# Substitutions in a minibinder against a bacterial autotransporter domain protein

The surface covered by the binder consisted of several β-strands, the glycine-rich loops adjoining them and a small helical segment, all belonging to a bacterial autotransporter domain-containing protein. The binder was a helical minibinder of 81 residues. All structures and effects described here were computed from models of the complex and evaluated at the interface, rather than measured.

Target sequence: MAKSGQNANSFVGRWSYRSFLNNADLKAEPNDLLFGSGTIHLKEEAQDRMGGTIGGPGWSLDLHGSLAYGSPMEARFQGQGIVSGAEWIYAYVGWLVPVWPNSTNALQTAAMVGSVTRVIAHPSGNGGASPAGVVASFYAVRQS

Starting binder sequence: MERELFEVLKEFFSEEEARQILAQVRQRRANSNYKGGDDSNVRYFFMDLGREVEKRSIDFRITEAVTRLADRILRERARQR

Co-folded model of the target and the binder:
Amino acid sequence: MAKSGQNANSFVGRWSYRSFLNNADLKAEPNDLLFGSGTIHLKEEAQDRMGGTIGGPGWSLDLHGSLAYGSPMEARFQGQGIVSGAEWIYAYVGWLVPVWPNSTNALQTAAMVGSVTRVIAHPSGNGGASPAGVVASFYAVRQS
Amino acid sequence: MERELFEVLKEFFSEEEARQILAQVRQRRANSNYKGGDDSNVRYFFMDLGREVEKRSIDFRITEAVTRLADRILRERARQR
Repeated sequence: MAKSGQNANSFVGRWSYRSFLNNADLKAEPNDLLFGSGTIHLKEEAQDRMGGTIGGPGWSLDLHGSLAYGSPMEARFQGQGIVSGAEWIYAYVGWLVPVWPNSTNALQTAAMVGSVTRVIAHPSGNGGASPAGVVASFYAVRQS
Repeated sequence: MERELFEVLKEFFSEEEARQILAQVRQRRANSNYKGGDDSNVRYFFMDLGREVEKRSIDFRITEAVTRLADRILRERARQR
């Protein structure tokens, strides 16, 4: 039986994902800060354990992680995969954006926000390497 | 598969914008310093394309559509090797 809404496993589902570099230059256009984009698919693998995938055109990583109850609820996942012969490892920490029960905005959509970190360096599609330790902020909106 | 990709983009963008997106991605790949095999270059083309469509569209369905096409093309290439 699948649960819905803000119950214990509110992270299950499909999420539209975008992440942005944390740049102090306020004149930078937001799209110039785009770090990654794609779709997160999350499922429950065991009580308080989450799995799934994150990916987009030409790439996909397997997600494994856990959730922690709190206010807000927190999810911690690592994404791992082989992309063009090299291992990619990314770490995600995310929280559900609160939905206020007395809100008059019936069109509110569930969202998750947090951080993504490139855990290890890997080759860049533009030559050279994408260095380890880069941290970006992500925003994900539930698609279903 | 260039024509098929163009038709997918036209579902979400004007014909002119779809041409501009593809031209930008082709130029970026041509100017890159990446020296990988053909399959890796196709993969990075789709990664660059994903970024360009996300910059220009709020319709989440385009990422799914382009991802499905990329997955099919990459699978076909792997079976032909």

In the starting model, helices 3 and 4 of the binder lay across the target's G56–W59 segment, with binder M47 reaching target W59 and W88. On one flank, binder R29, Y34 and Y44 met the loop around target G125. On the other, binder R51, E54, K55 and F60 met a region including target S16, R18, N31, L34 and S37. Each variant was made from the best design so far and compared with it, and all substitutions refer to the binder.

## Y34F

With Y34F, the binder was predicted to bind about as well as before. This loop residue rested against target G125 as either tyrosine or phenylalanine, suggesting that the hydroxyl contributed little. The substitution was not retained.

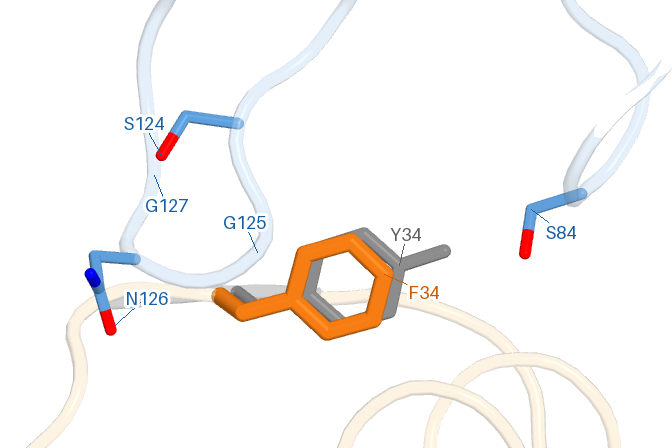
Y34F beside target S124, G125 and N126, with the old side chain in gray, the new one in orange and target residues in blue. Dashes in these pictures mark polar contacts in a single prediction; the text counts only contacts that most of the models share.

## S32K

The S32K variant was predicted to bind worse. The loop serine had only grazed target G125 and N126, whereas the longer lysine lay against N126 and hydrogen-bonded to it. Elsewhere, binder K55 lost contact with target L34. That loss may have outweighed an exposed hydrogen bond, which must compete with water.

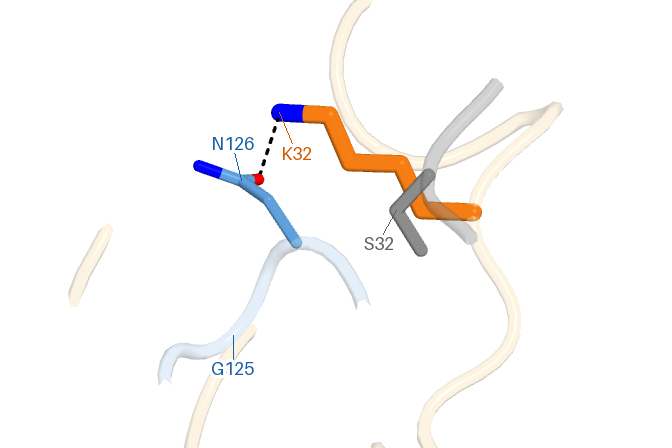
S32K with target G125 and N126.

## Y34Q/F46Y/T67F

Combining Y34Q, F46Y and T67F gave a design predicted to bind far worse. Originally, binder Y34 covered target G125, F46 in helix 3 touched target P57, and T67 in helix 4 touched target G56 and P57. The variant could not be placed reliably on the target, so its contacts were unknown and no single substitution could be blamed.

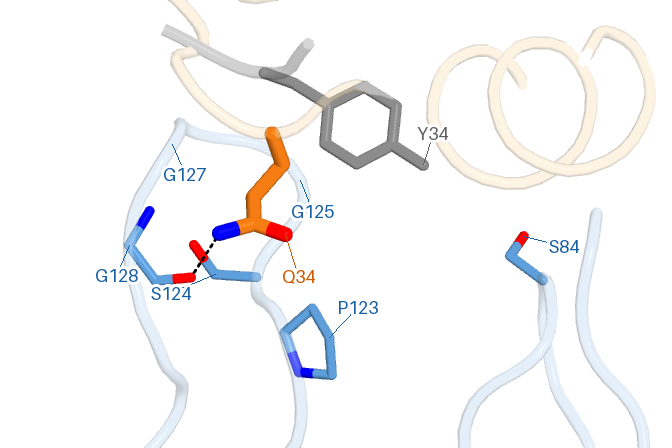
Y34Q near target P123, S124 and G125.

## R28V/Y44V/T67I

R28V/Y44V/T67I was also predicted to bind far worse. Binder R28, in helix 2, had been marginal to the interface near target N126, while Y44, in helix 3, lay against target G125. Valine would shorten that reach, and isoleucine would add nonpolar bulk beside target G56 and P57. Either might have mattered, but the model gave no dependable arrangement to inspect.

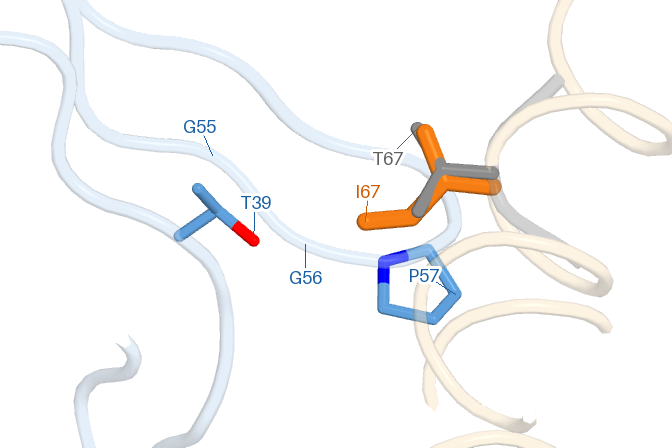
T67I beside target T39, G55, G56 and P57.

## Y34E/M47H/L74Q

Predicted binding was far worse for Y34E/M47H/L74Q. Polar side chains replaced the binder's ring over target G125, its methionine against target G58, W59 and W88, and a helix 4 leucine at the fringe of target G58. Loss of nonpolar surface was a plausible cause, although the binder's position became too uncertain to confirm it.

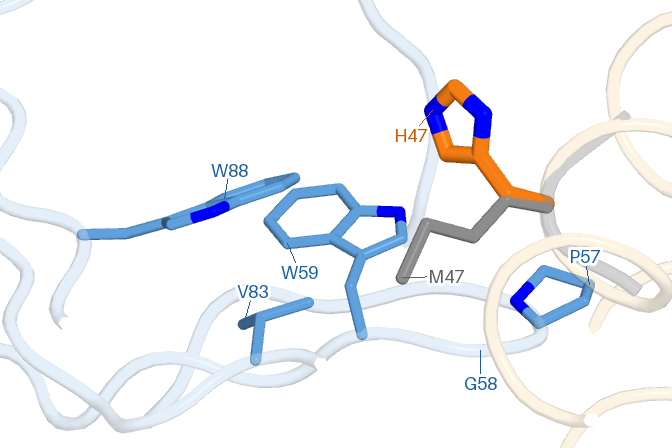
M47H among target G58, W59, V83 and W88.

## Y44A

On its own, Y44A was predicted to bind far worse. Alanine kept no consistent contact where tyrosine had met target G125. Binder R29 gained a hydrogen bond to target N126 and binder S32 one to the G125 backbone, but binder S40 lost its bond to target S84, and binder K55 left target L34. Because glycine exposes its backbone to a broad side chain, the ring probably supplied a close fit that steadied the wider interface.

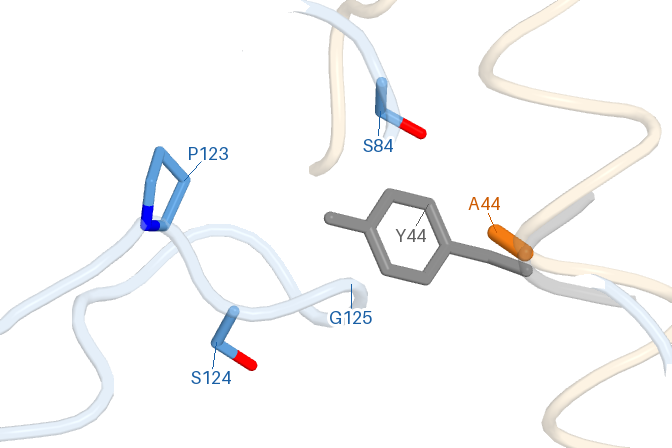
Y44A facing target S84, P123, S124 and G125.

## R28I/R29S/E54Q

The triple substitution R28I/R29S/E54Q was predicted to bind far worse. Neither new helix 2 residue held a stable contact, and the hydrogen bond from binder R29 to the target G125 backbone disappeared. In helix 3, E54 had formed a salt bridge and a backbone hydrogen bond with target R18. Neutral glutamine still touched target R18 and S37, but bonded to the target G38 backbone instead. Binder S40 and F60 also lost their links to target S84 and S16, respectively, leaving several possible causes.

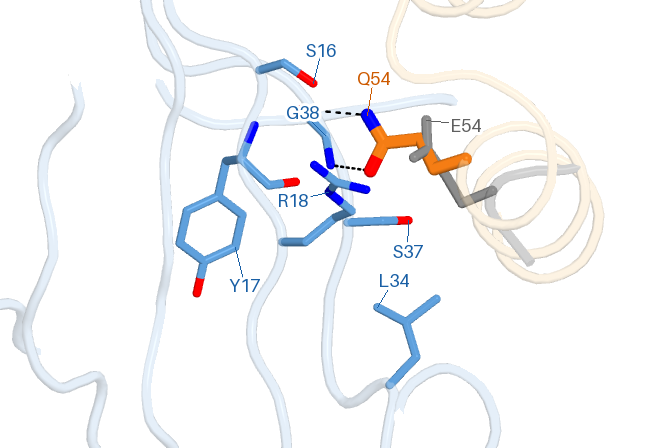
E54Q with target R18, L34, S37 and G38.

## K55D/V66P/A70T

For K55D/V66P/A70T, the prediction was again far worse binding. Binder K55, in helix 3, had lain along target N31 and L34, with a backbone hydrogen bond to N31, while V66 and A70 in helix 4 bordered target P57. No credible complex emerged. Proline could have distorted the helix, but the charge reversal and the branched threonine were also candidates.

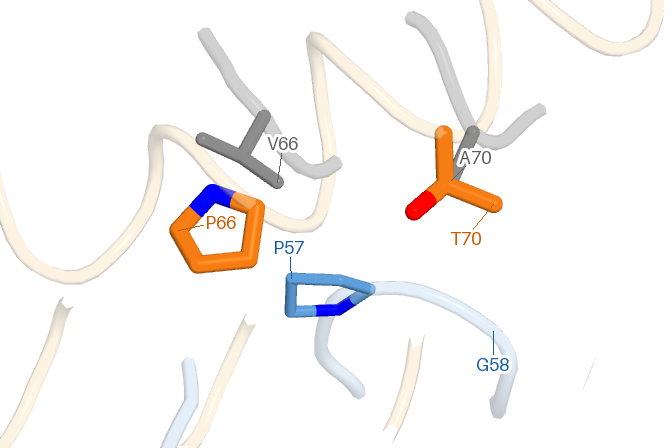
V66P and A70T near target P57 and G58, with the variant laid onto the earlier design's pose.

## F46A/F60P/T63Q

The F46A/F60P/T63Q variant was predicted to bind worse. Binder A46 still touched target P57. In helix 4, P60 kept the phenylalanine's contact with target Q143 but not S16, and Q63 remained as peripheral as the threonine. Binder E54 gained contacts with target R18 and L34, and binder I58 with R18, while binder K55 left target L34 and binder A70 left P57. Removing aromatic bulk may have loosened the fit, though the individual effects could not be separated.

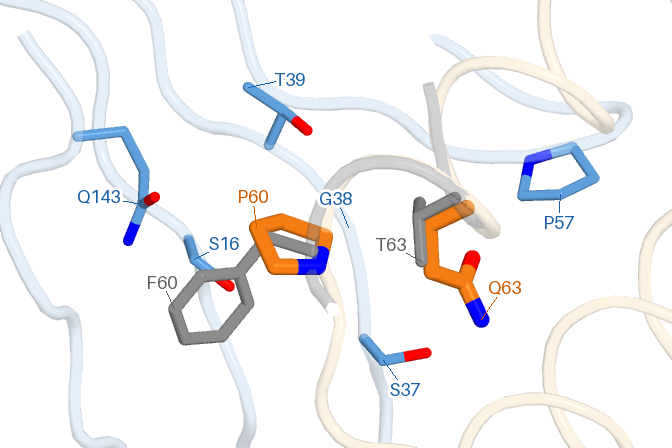
F60P and T63Q with target S16, S37, T39, P57 and Q143.

## T63Y

T63Y left predicted binding essentially unchanged. Threonine had only skimmed target G38, T39 and P57, whereas tyrosine settled against G38, G56 and P57 and hydrogen-bonded to the target S37 backbone. Binder E54 also gained contact with target R18. A flat ring suits such a glycine-rich surface, and the contacts did not explain the lack of benefit. The substitution was set aside.

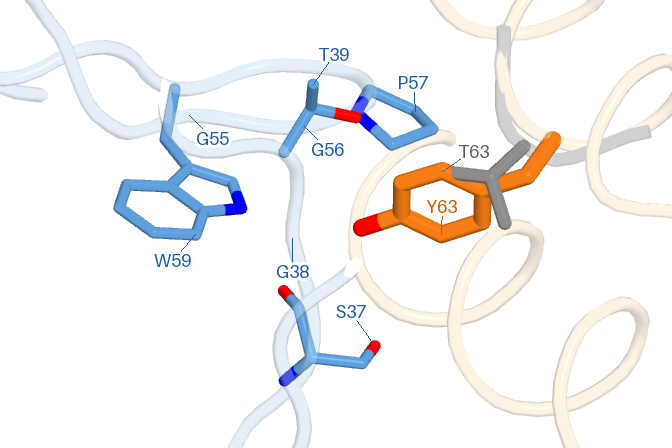
T63Y over target S37, G38, G56 and P57.

## F60E

The binder carrying F60E was predicted to bind about the same. Glutamate preserved the contact with target Q143 and gave up that with target S16. The ring therefore seemed dispensable at this polar site, and the starting design remained the best design so far.

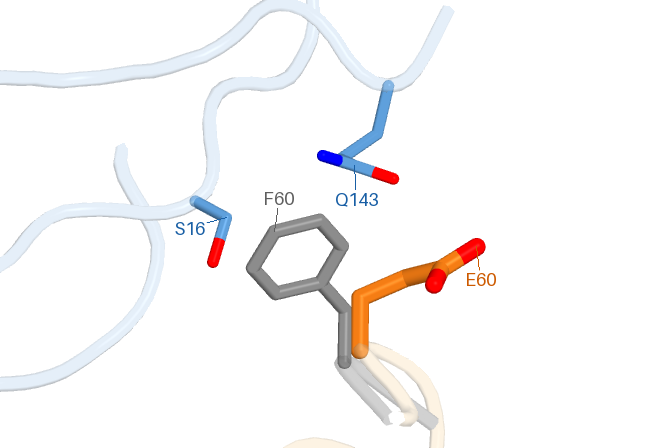
F60E beside target S16 and Q143.

## Y44R/F46L/M47D

Together, Y44R, F46L and M47D were predicted to make binding far worse. These helix 3 positions had contacted target G125, target P57, and the target G58/W59/W88 patch, respectively, with M47 also forming a backbone hydrogen bond to P57. The variant found no well-defined placement. Burying aspartate beside tryptophans would be costly, as might losing the Y44 ring, but neither effect was isolated.

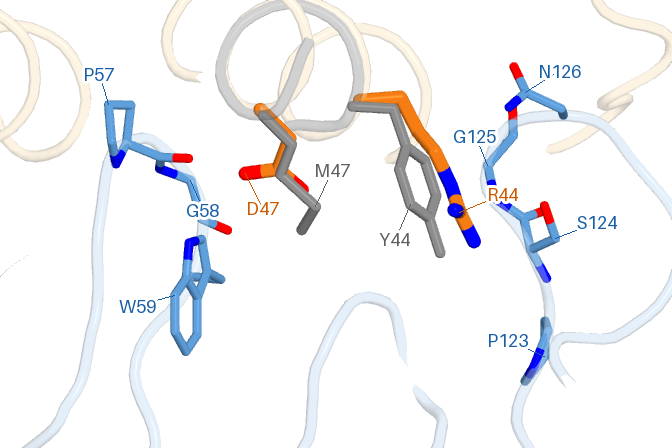
Y44R and M47D near target G58, W59, S124 and G125, with the variant laid onto the earlier design's pose.

## Y34F/F46W/A70V

Y34F/F46W/A70V yielded a binder predicted to bind far worse. Its position on the target was unresolved. Since Y34F alone had preserved the contact with target G125, suspicion fell on the enlargement of binder residues 46 and 70, both of which bordered target P57 and might have crowded it.

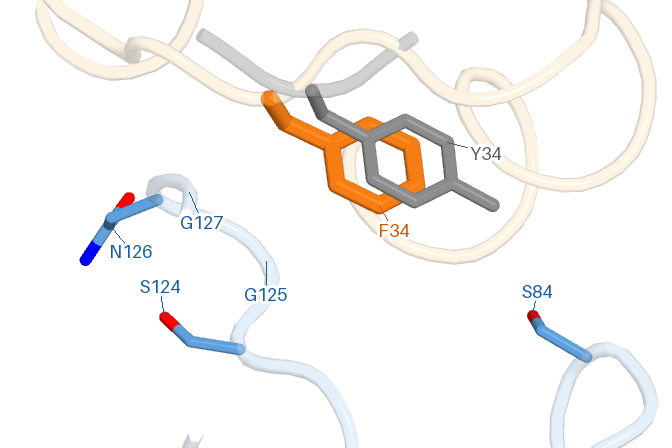
Y34F near target S84, S124, G125 and N126.

## F46L

The single substitution F46L was predicted to bind better. Leucine maintained the nonpolar contact with target P57, and binder N33 gained a backbone-to-backbone hydrogen bond with target N126. The smaller side chain may have let the binder settle more favorably around the proline. Its earlier appearance alongside Y44R and M47D showed how a combination can conceal a useful change. This variant became the best design so far.

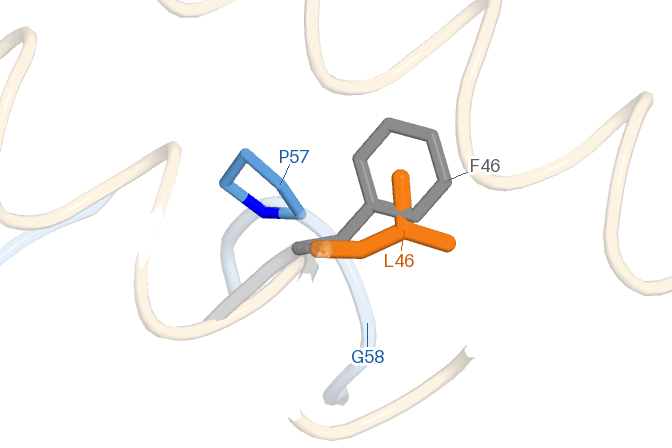
F46L against target P57 and G58.

## M47Q

Added to the F46L design, M47Q was predicted to bind far worse. Glutamine still touched target G58 and W59 and hydrogen-bonded to the G58 backbone, but lost methionine's contact with target W88. Binder N33 lost its bond to target N126 and binder R43 its packing against G58, although binder Y44 gained contact with target S124. An amide of similar length apparently could not replace a nonpolar side chain against the tryptophans, consistent with the variants containing histidine or aspartate here.

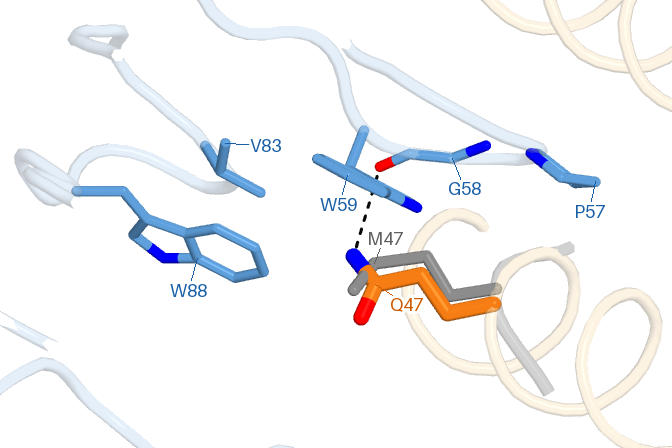
M47Q among target G58, W59, V83 and W88.

## A70L

With A70L, predicted binding became far worse. Alanine had sat against target P57, yet the larger leucine only brushed P57 and G58. Binder T67 lost contact with target G56, which binder T63 picked up, and binder K55 lost its hydrogen bond to target N31. New hydrogen bonds joined binder S32 to target G125 and binder E54 to target R18. The rearrangement suggested that extra bulk displaced helix 4, in keeping with the variants containing threonine or valine here.

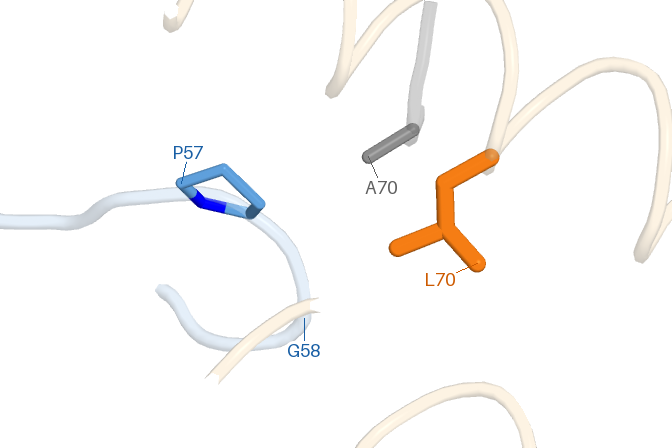
A70L beside target P57 and G58.

## Y34F in the F46L background

Introduced alongside the retained leucine, Y34F was predicted to bind about as well as the best design so far. Phenylalanine touched target N126 as well as G125, but the wider contact brought no clear advantage, and the substitution was not kept.

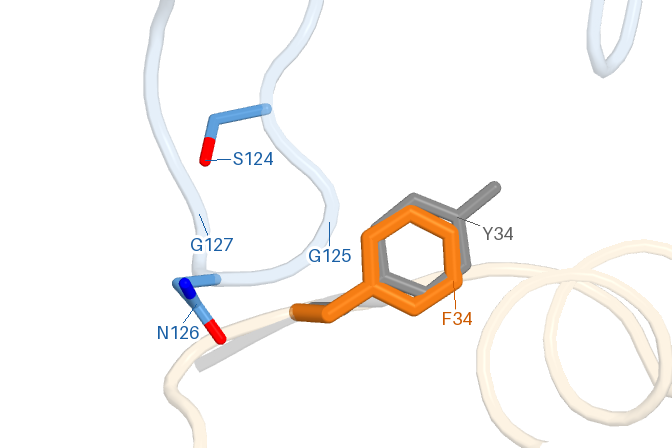
Y34F with target S124, G125, N126 and G127.

## Y34F/E54S/T63Y

The combination Y34F/E54S/T63Y was predicted to bind better than the F46L design. Binder F34 again covered target G125 and N126. Binder E54, which in this background lay against target L34 and S37, gave way to a serine that hydrogen-bonded to S37. Binder Y63 replaced a faint contact with target T39 by lying across target G38, G56 and P57 and bonding to the S37 backbone.

The short serine may have complemented the large tyrosine around target S37. However, E54S was never tested alone, and T63Y was tested alone only in the starting design, so the gain could be assigned only to the combination. All of these substitutions were retained.

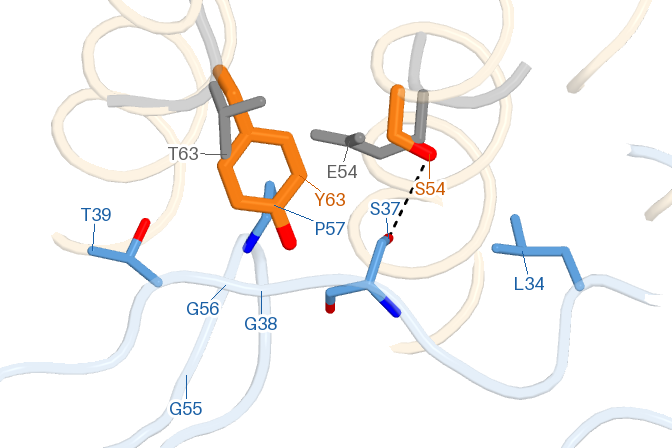
E54S and T63Y with target L34, S37, G38, G56 and P57.

## The resulting design

The best design overall carried Y34F/F46L/E54S/T63Y and was predicted to bind far better than the starting design. In its confidently modelled interface, binder E64 also formed a salt bridge with target R14.

Final binder sequence: MERELFEVLKEFFSEEEARQILAQVRQRRANSNFKGGDDSNVRYFLMDLGREVSKRSIDFRIYEAVTRLADRILRERARQR

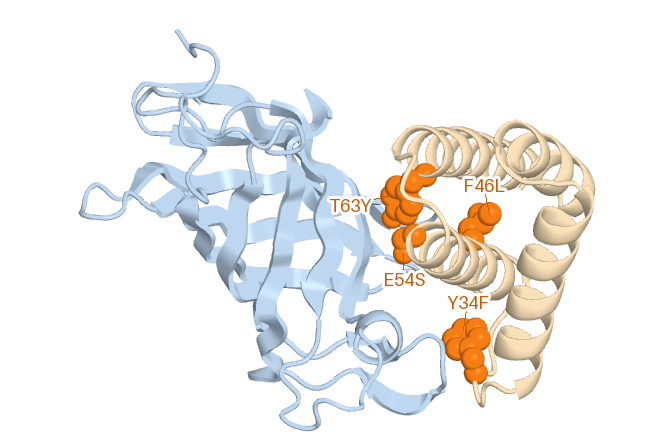
The whole final complex, with the target in pale blue, the binder in pale orange and side chains differing from the start as orange spheres.

## What the predictions favor on this target

At the center of the interface, the predictions favored a close nonpolar fit around target P57, G58, W59 and W88. This meant methionine at binder position 47, leucine rather than phenylalanine at 46 and a small alanine at 70, with binder V66 and T67 completing the contact around the proline. Target G125 was best served by aromatic side chains, namely tyrosine at binder position 44 and either tyrosine or phenylalanine at 34. Near target S37, serine at binder position 54 and tyrosine at 63 were favored as part of a combination, while position 60 tolerated glutamate.

The final model also kept hydrogen bonds from binder R29, R43 and R51 to the target backbone, from binder S40 to target S84 and from binder K55 to target N31, although none of these residues was varied alone. The predictions argued against a polar residue at binder position 47, extra bulk at 70, truncation at 44 and lysine at 32. Variants that placed proline in helix 4 also fared worse, though always with other changes. An added hydrogen bond was a poor guide to predicted binding when existing packing was lost with it.